# Side-chain changes at the interface of a minibinder and a cyanobacterial transposase domain

The surface covered by the binder was formed by two helical stretches of the target, a loop following one of them, and a tryptophan from a strand. It combined aromatic side chains with polar and charged ones. The target was a transposase IS200-like domain-containing protein from Cyanophyceae, and the binder was a 66-residue minibinder.

Target sequence: MQKPKLKIFQRRLPHWELDGAVYFITFNTWEKLELSLEAREIVFNSCLFFDKNRYRIFVLVVMTNHVHLLIQPLLKSENEFWSLSNIMKSIKGYSAKQIPKVMKHLGTVWQDERYDRIIRNDEEFQQYWEYLRQNPVKAGLSSSPENYPFFWQLPE

Starting binder sequence: SLAETVIEKIRRAKEKGISLQTIIDLAIFATIEEADLSDEEIEELKRSFYSAKSVDELIEAVREVL

Predicted complex (target, then binder):
Amino acid sequence: MQKPKLKIFQRRLPHWELDGAVYFITFNTWEKLELSLEAREIVFNSCLFFDKNRYRIFVLVVMTNHVHLLIQPLLKSENEFWSLSNIMKSIKGYSAKQIPKVMKHLGTVWQDERYDRIIRNDEEFQQYWEYLRQNPVKAGLSSSPENYPFFWQLPE
Amino acid sequence: SLAETVIEKIRRAKEKGISLQTIIDLAIFATIEEADLSDEEIEELKRSFYSAKSVDELIEAVREVL
């Protein structure tokens, strides 16, 4: 009798030779600014809109004062991938202009510093994917990952 | 081309359920970021893109402007 394998499609780290490395990224609001629903939607849509331009998204979650991403830089030229700094400029740019308007916020929206970490293997990929999925639930923002409006994951 | 790149973003955004108004705003921002447009060219871009009443009309506007 054969034991069932994982019944869900196992998320595997992409081949590195096709694109860039996969990164887990966190970036934070300045001074823990709490993003309104409208502000979180702006960030969420910005990240998704620029998907597959300079990077490919696997998982995105927009929390009240920080954003988590699992992403892969794409090729900029024959032997050069887009840098994380260039990618972050795309992701932050629109929201940095819009959030002050919609929240009546004076001052900086985003911290300049980010946290990033390369994903080294399939086990880490699955662990960070699940961590991001559960983040809104553990924070009390949603009853399930799928019901949190500012969570997105790449379809299988 | 820039036009095709912007059009692809627009299509993917629609598939993800982003509203037309938000797609227009982001398409304008993306175009300005990637092209070196004069103030006059930016205003023409905005007039053209904001006139779209559907994603299909927005795609047409992108093709005409870019």

In the starting design, the binder's first helix lay against target L48 to N53 and W152. A connecting loop touched target N45, and the second helix met target N45, S46, F49, F50, G93, Y94 and K97. All structures and all effects on binding came from computation, not from measurement. Each candidate carried one change to the baseline, meaning the best design up to that point, and was compared with it.

## The second helix

F29H was expected to hurt binding greatly. The binder's F29 had rested against target F50, G93, Y94 and K97, whereas the histidine variant could not be placed on the target with confidence. A smaller, more polar ring may have covered this patch less well in the starting design.

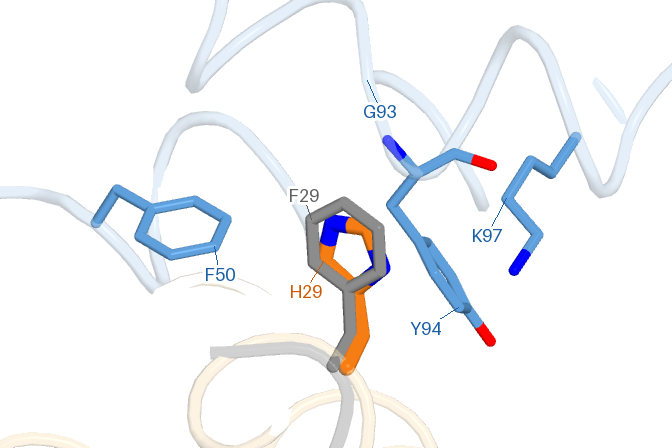
F29H beside target F50, G93, Y94 and K97, with the old side chain gray, the new one orange and target residues blue, as in all close-ups. Here and below, any dashes link polar atoms that lie close in one sampled model; the text goes by what most predictions agree on, which may be fewer bonds.

Predicted affinity was much lower with D25M. The aspartate had lain against target Y94, and no reliable complex emerged with methionine. Although methionine often suits an aromatic neighbor, it was longer and uncharged, and either difference could have mattered.

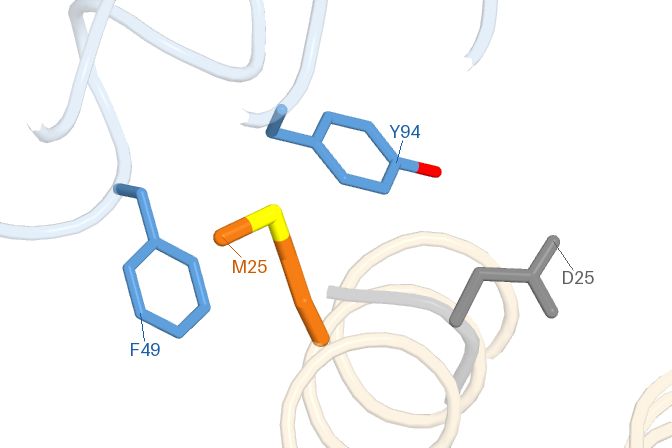
D25M with target F49 and Y94.

E33S was predicted to be very harmful. Farther along the helix, the glutamate had only grazed target K89 and S90, yet the variant's position was uncertain. So faint a contact did not explain the result, though losing a negative charge near a lysine may have contributed.

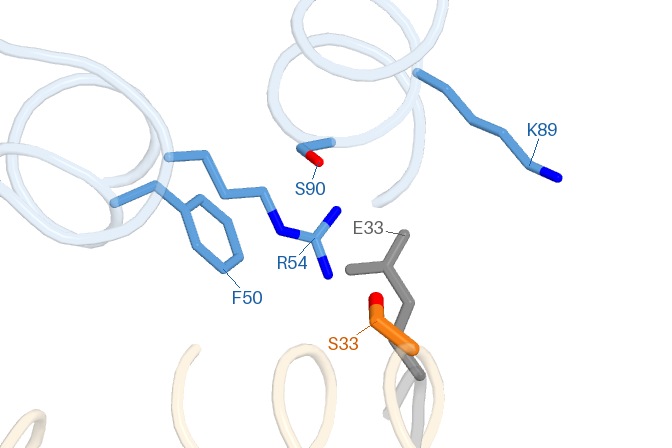
E33S with target F50, R54, K89 and S90.

D25V was also expected to hurt a great deal. Aspartate's contact with target Y94 had no dependable counterpart in the valine model. Both a long and a short hydrophobic replacement had now failed, suggesting that nonpolar surface was not what this position needed.

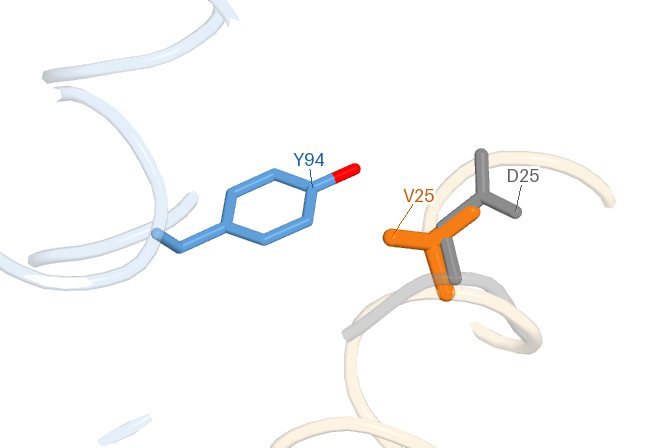
D25V, laid onto the earlier design's pose, with target Y94.

With T22L, predicted affinity fell sharply. The threonine, early in the helix, had sat against target N45, while leucine left the binding arrangement unresolved. A larger side chain without a hydroxyl plausibly made a poorer neighbor for the asparagine's amide.

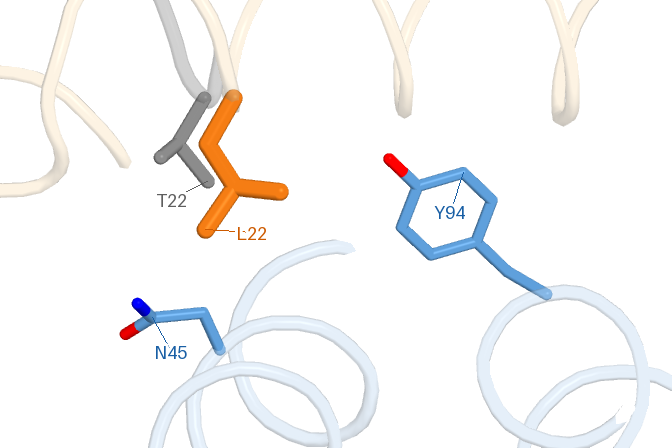
T22L with target N45 and Y94.

E34R was predicted to do substantial harm. The glutamate had just brushed target N53, and the arginine variant found no convincing placement. The change put a positive charge near target R54, so repulsion was a possible cause.

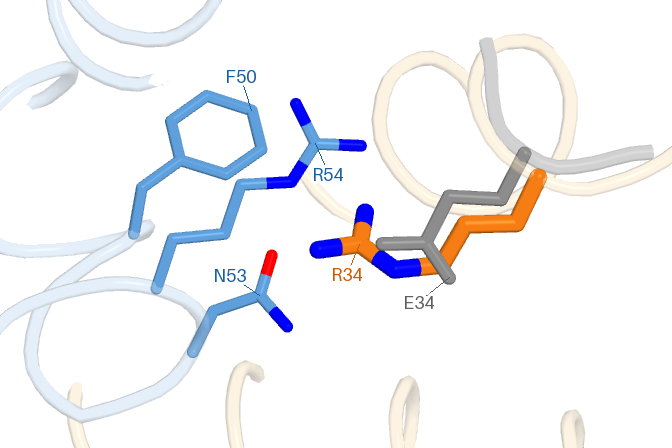
E34R, laid onto the earlier design's pose, with target F50, N53 and R54.

## The connecting loop and the end of the first helix

I18F gave far lower predicted affinity. From the binder's loop, the isoleucine had touched target N45, but the phenylalanine yielded no trustworthy complex. Its broad, rigid ring may have been hard to fit against the target helix.

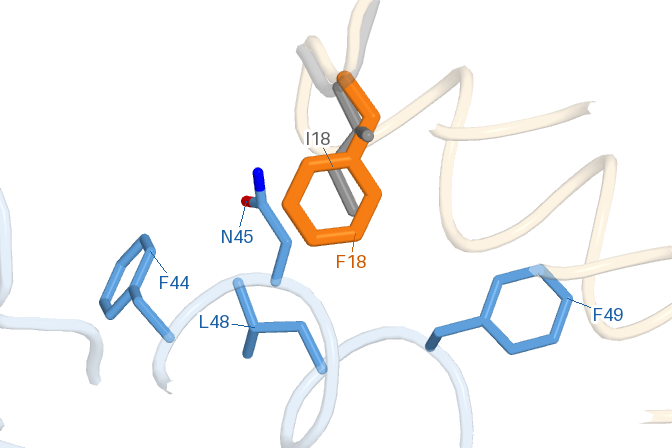
I18F, laid onto the earlier design's pose, with target F44, N45, L48 and F49.

K16Y was expected to help greatly. The lysine had lain against target L48 and W152 and formed a salt bridge with target D51. Tyrosine kept the nonpolar contacts and replaced the salt bridge with a hydrogen bond to D51. Its ring probably matched the leucine and tryptophan better than a flexible lysine chain did, while its hydroxyl still gave the aspartate a partner. K16Y was carried forward into the baseline.

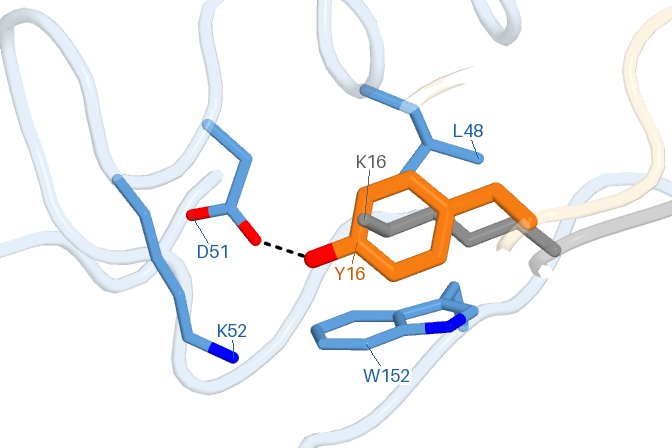
K16Y with target L48, D51, K52 and W152.

## The helical faces along the target's aromatic residues

L26F was predicted to be very harmful. In the middle of the second helix, the leucine had fitted among target S46, F49 and Y94, and no credible arrangement was found with phenylalanine. The space between the target's rings was probably too tight for another.

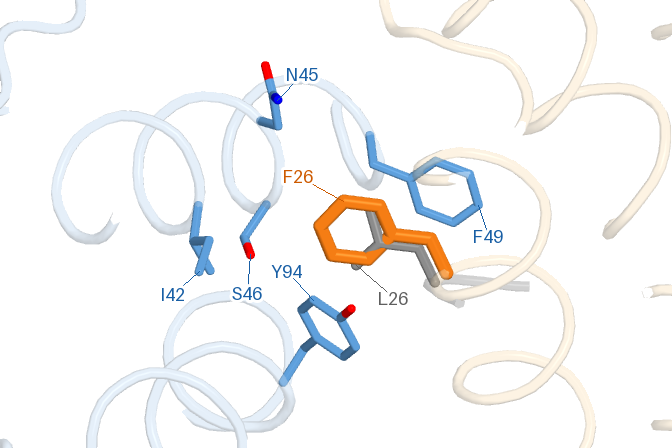
L26F with target I42, N45, S46, F49 and Y94.

Made on the baseline containing Y16, F29H was predicted to be harmless, leaving affinity about the same. Phenylalanine had contacted target F50, G93 and Y94. Histidine instead met target Y94 and K97, and the binder's E33 gained a salt bridge with K97. That ion pair may have offset the lost packing, in contrast to the result in the starting design. The baseline kept F29.

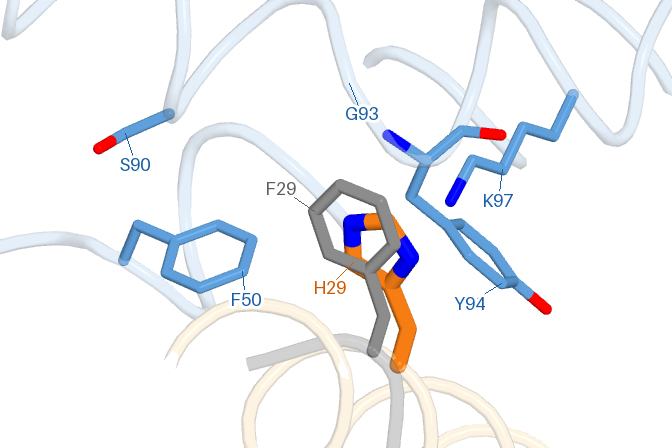
F29H with target F50, S90, G93, Y94 and K97.

D25T lowered predicted affinity steeply. The aspartate had still been leaning on target Y94, whereas the threonine variant had no well-defined position. Threonine was small and polar, so polarity alone seemed insufficient. Methionine, valine and threonine all lacked the carboxylate, which pointed to a role for charge that the contact with Y94 did not itself reveal.

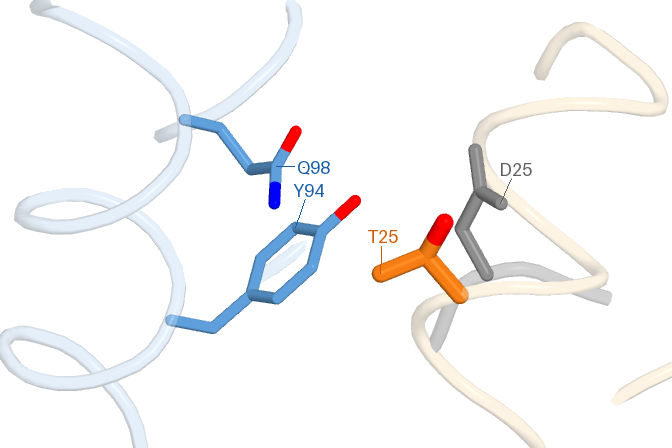
D25T with target Y94 and Q98.

I10M was expected to hurt, though less severely. Both isoleucine and methionine at this first-helix position made only marginal contact with target F49. The interface therefore offered no explanation, and the cost may have arisen in the binder's own packing.

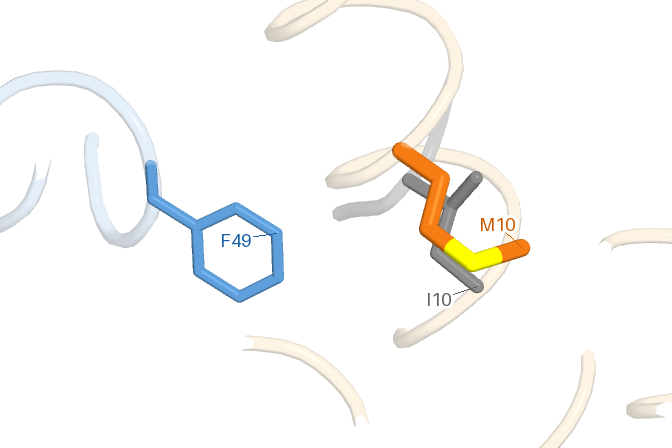
I10M with target F49.

For A30R, predicted affinity was far lower. The alanine had sat directly against target F50, and the arginine variant could not be positioned reliably. A methyl group presumably let the second helix approach closely, where a long, charged side chain would have crowded the target's ring.

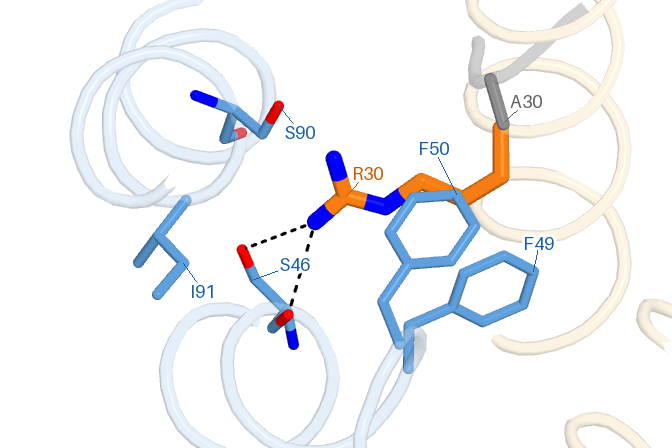
A30R with target S46, F49, F50, S90 and I91.

## The patch around target L48

I18T was predicted to be highly harmful. Threonine touched target N45 just as isoleucine had, so the contacts alone did not account for the loss. The smaller, more polar residue may have buried less nonpolar surface beside target L48 and F49.

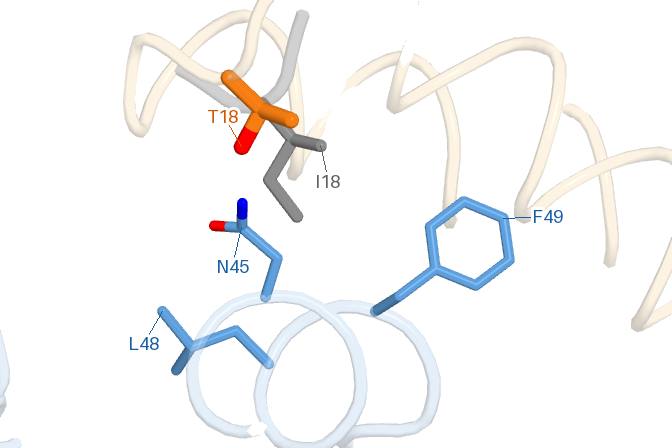
I18T with target N45, L48 and F49.

Y16F was expected to hurt badly. Tyrosine had combined packing against target L48 and W152 with a hydrogen bond to target D51, and without its hydroxyl the modelled complex became uncertain. Both lysine and tyrosine could offer D51 a polar partner, but phenylalanine could not. This suggested that the ring was useful only when that need was also met.

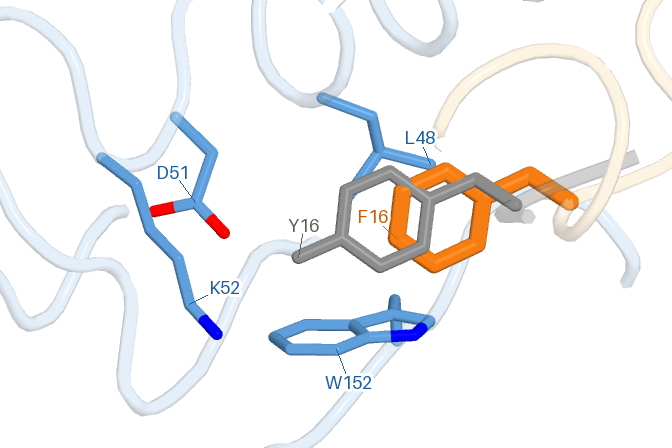
Y16F with target L48, D51, K52 and W152.

I18M raised predicted affinity greatly. Isoleucine had reached only target N45, while methionine extended to target L48 and F49 as well. Elsewhere, the binder's Y16 gained a hydrogen bond to target K52, and its F29 and E33 came to rest on target S90. A long, flexible, unbranched side chain apparently filled a space that threonine was too short to reach and phenylalanine too rigid to enter. I18M joined K16Y in the baseline.

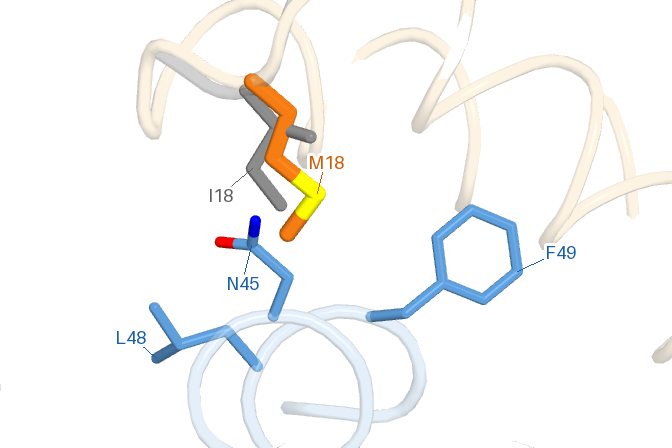
I18M with target N45, L48 and F49.

## The patch around target G93

On the baseline containing Y16 and M18, F29H gave much lower predicted affinity. Phenylalanine had covered target S90, G93 and Y94. Histidine kept G93 and Y94 but exchanged S90 for target F50, and the binder's Y16 lost its packing against target D51. No new salt bridge appeared, which may explain the difference from the candidate in which histidine was tolerated. The effect of F29H thus depended on the rest of the binder, but it was never predicted to help.

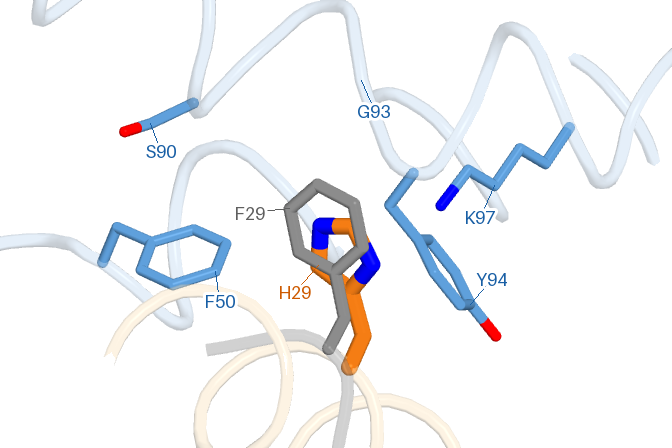
F29H with target F50, S90, G93, Y94 and K97.

## What the target favored

The best design overall was K16Y+I18M. Its predicted affinity was far higher than that of the starting design, and its interface was modelled with confidence.

Final binder sequence: SLAETVIEKIRRAKEYGMSLQTIIDLAIFATIEEADLSDEEIEELKRSFYSAKSVDELIEAVREVL

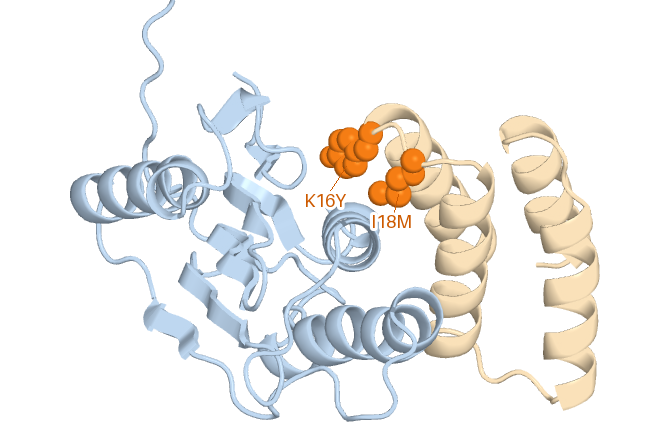
The final complex, with the target pale blue, the binder pale orange and the side chains that differ from the start as orange spheres.

The predictions favored two features at the junction of the binder's first helix and loop. Position 16 was best served by tyrosine, with a ring for target L48 and W152 and hydrogen bonds to target D51 and K52. Position 18 was best served by methionine, a flexible hydrophobic residue able to reach target N45, L48 and F49. The binder's K9, R12 and A13 also met target F49 to N53, but were never varied.

On the second helix, the predictions favored the original residues: a small polar T22 beside target N45, an aliphatic L26 between target F49 and Y94, a nonpolar aromatic F29 over target G93, and a very small A30 against target F50. They also favored acidic residues at binder positions 25, 33 and 34. In the final model, D25 lay against target Y94, E33 and E34 formed salt bridges with target R54, and E33 hydrogen-bonded to target S90.

The changes to avoid, according to the predictions, were added bulk at binder positions 22, 26 and 30, removal or reversal of those negative charges, and a ring without a hydroxyl at 16. Phenylalanine or threonine at 18, methionine at 10 and histidine at 29 were also disfavored.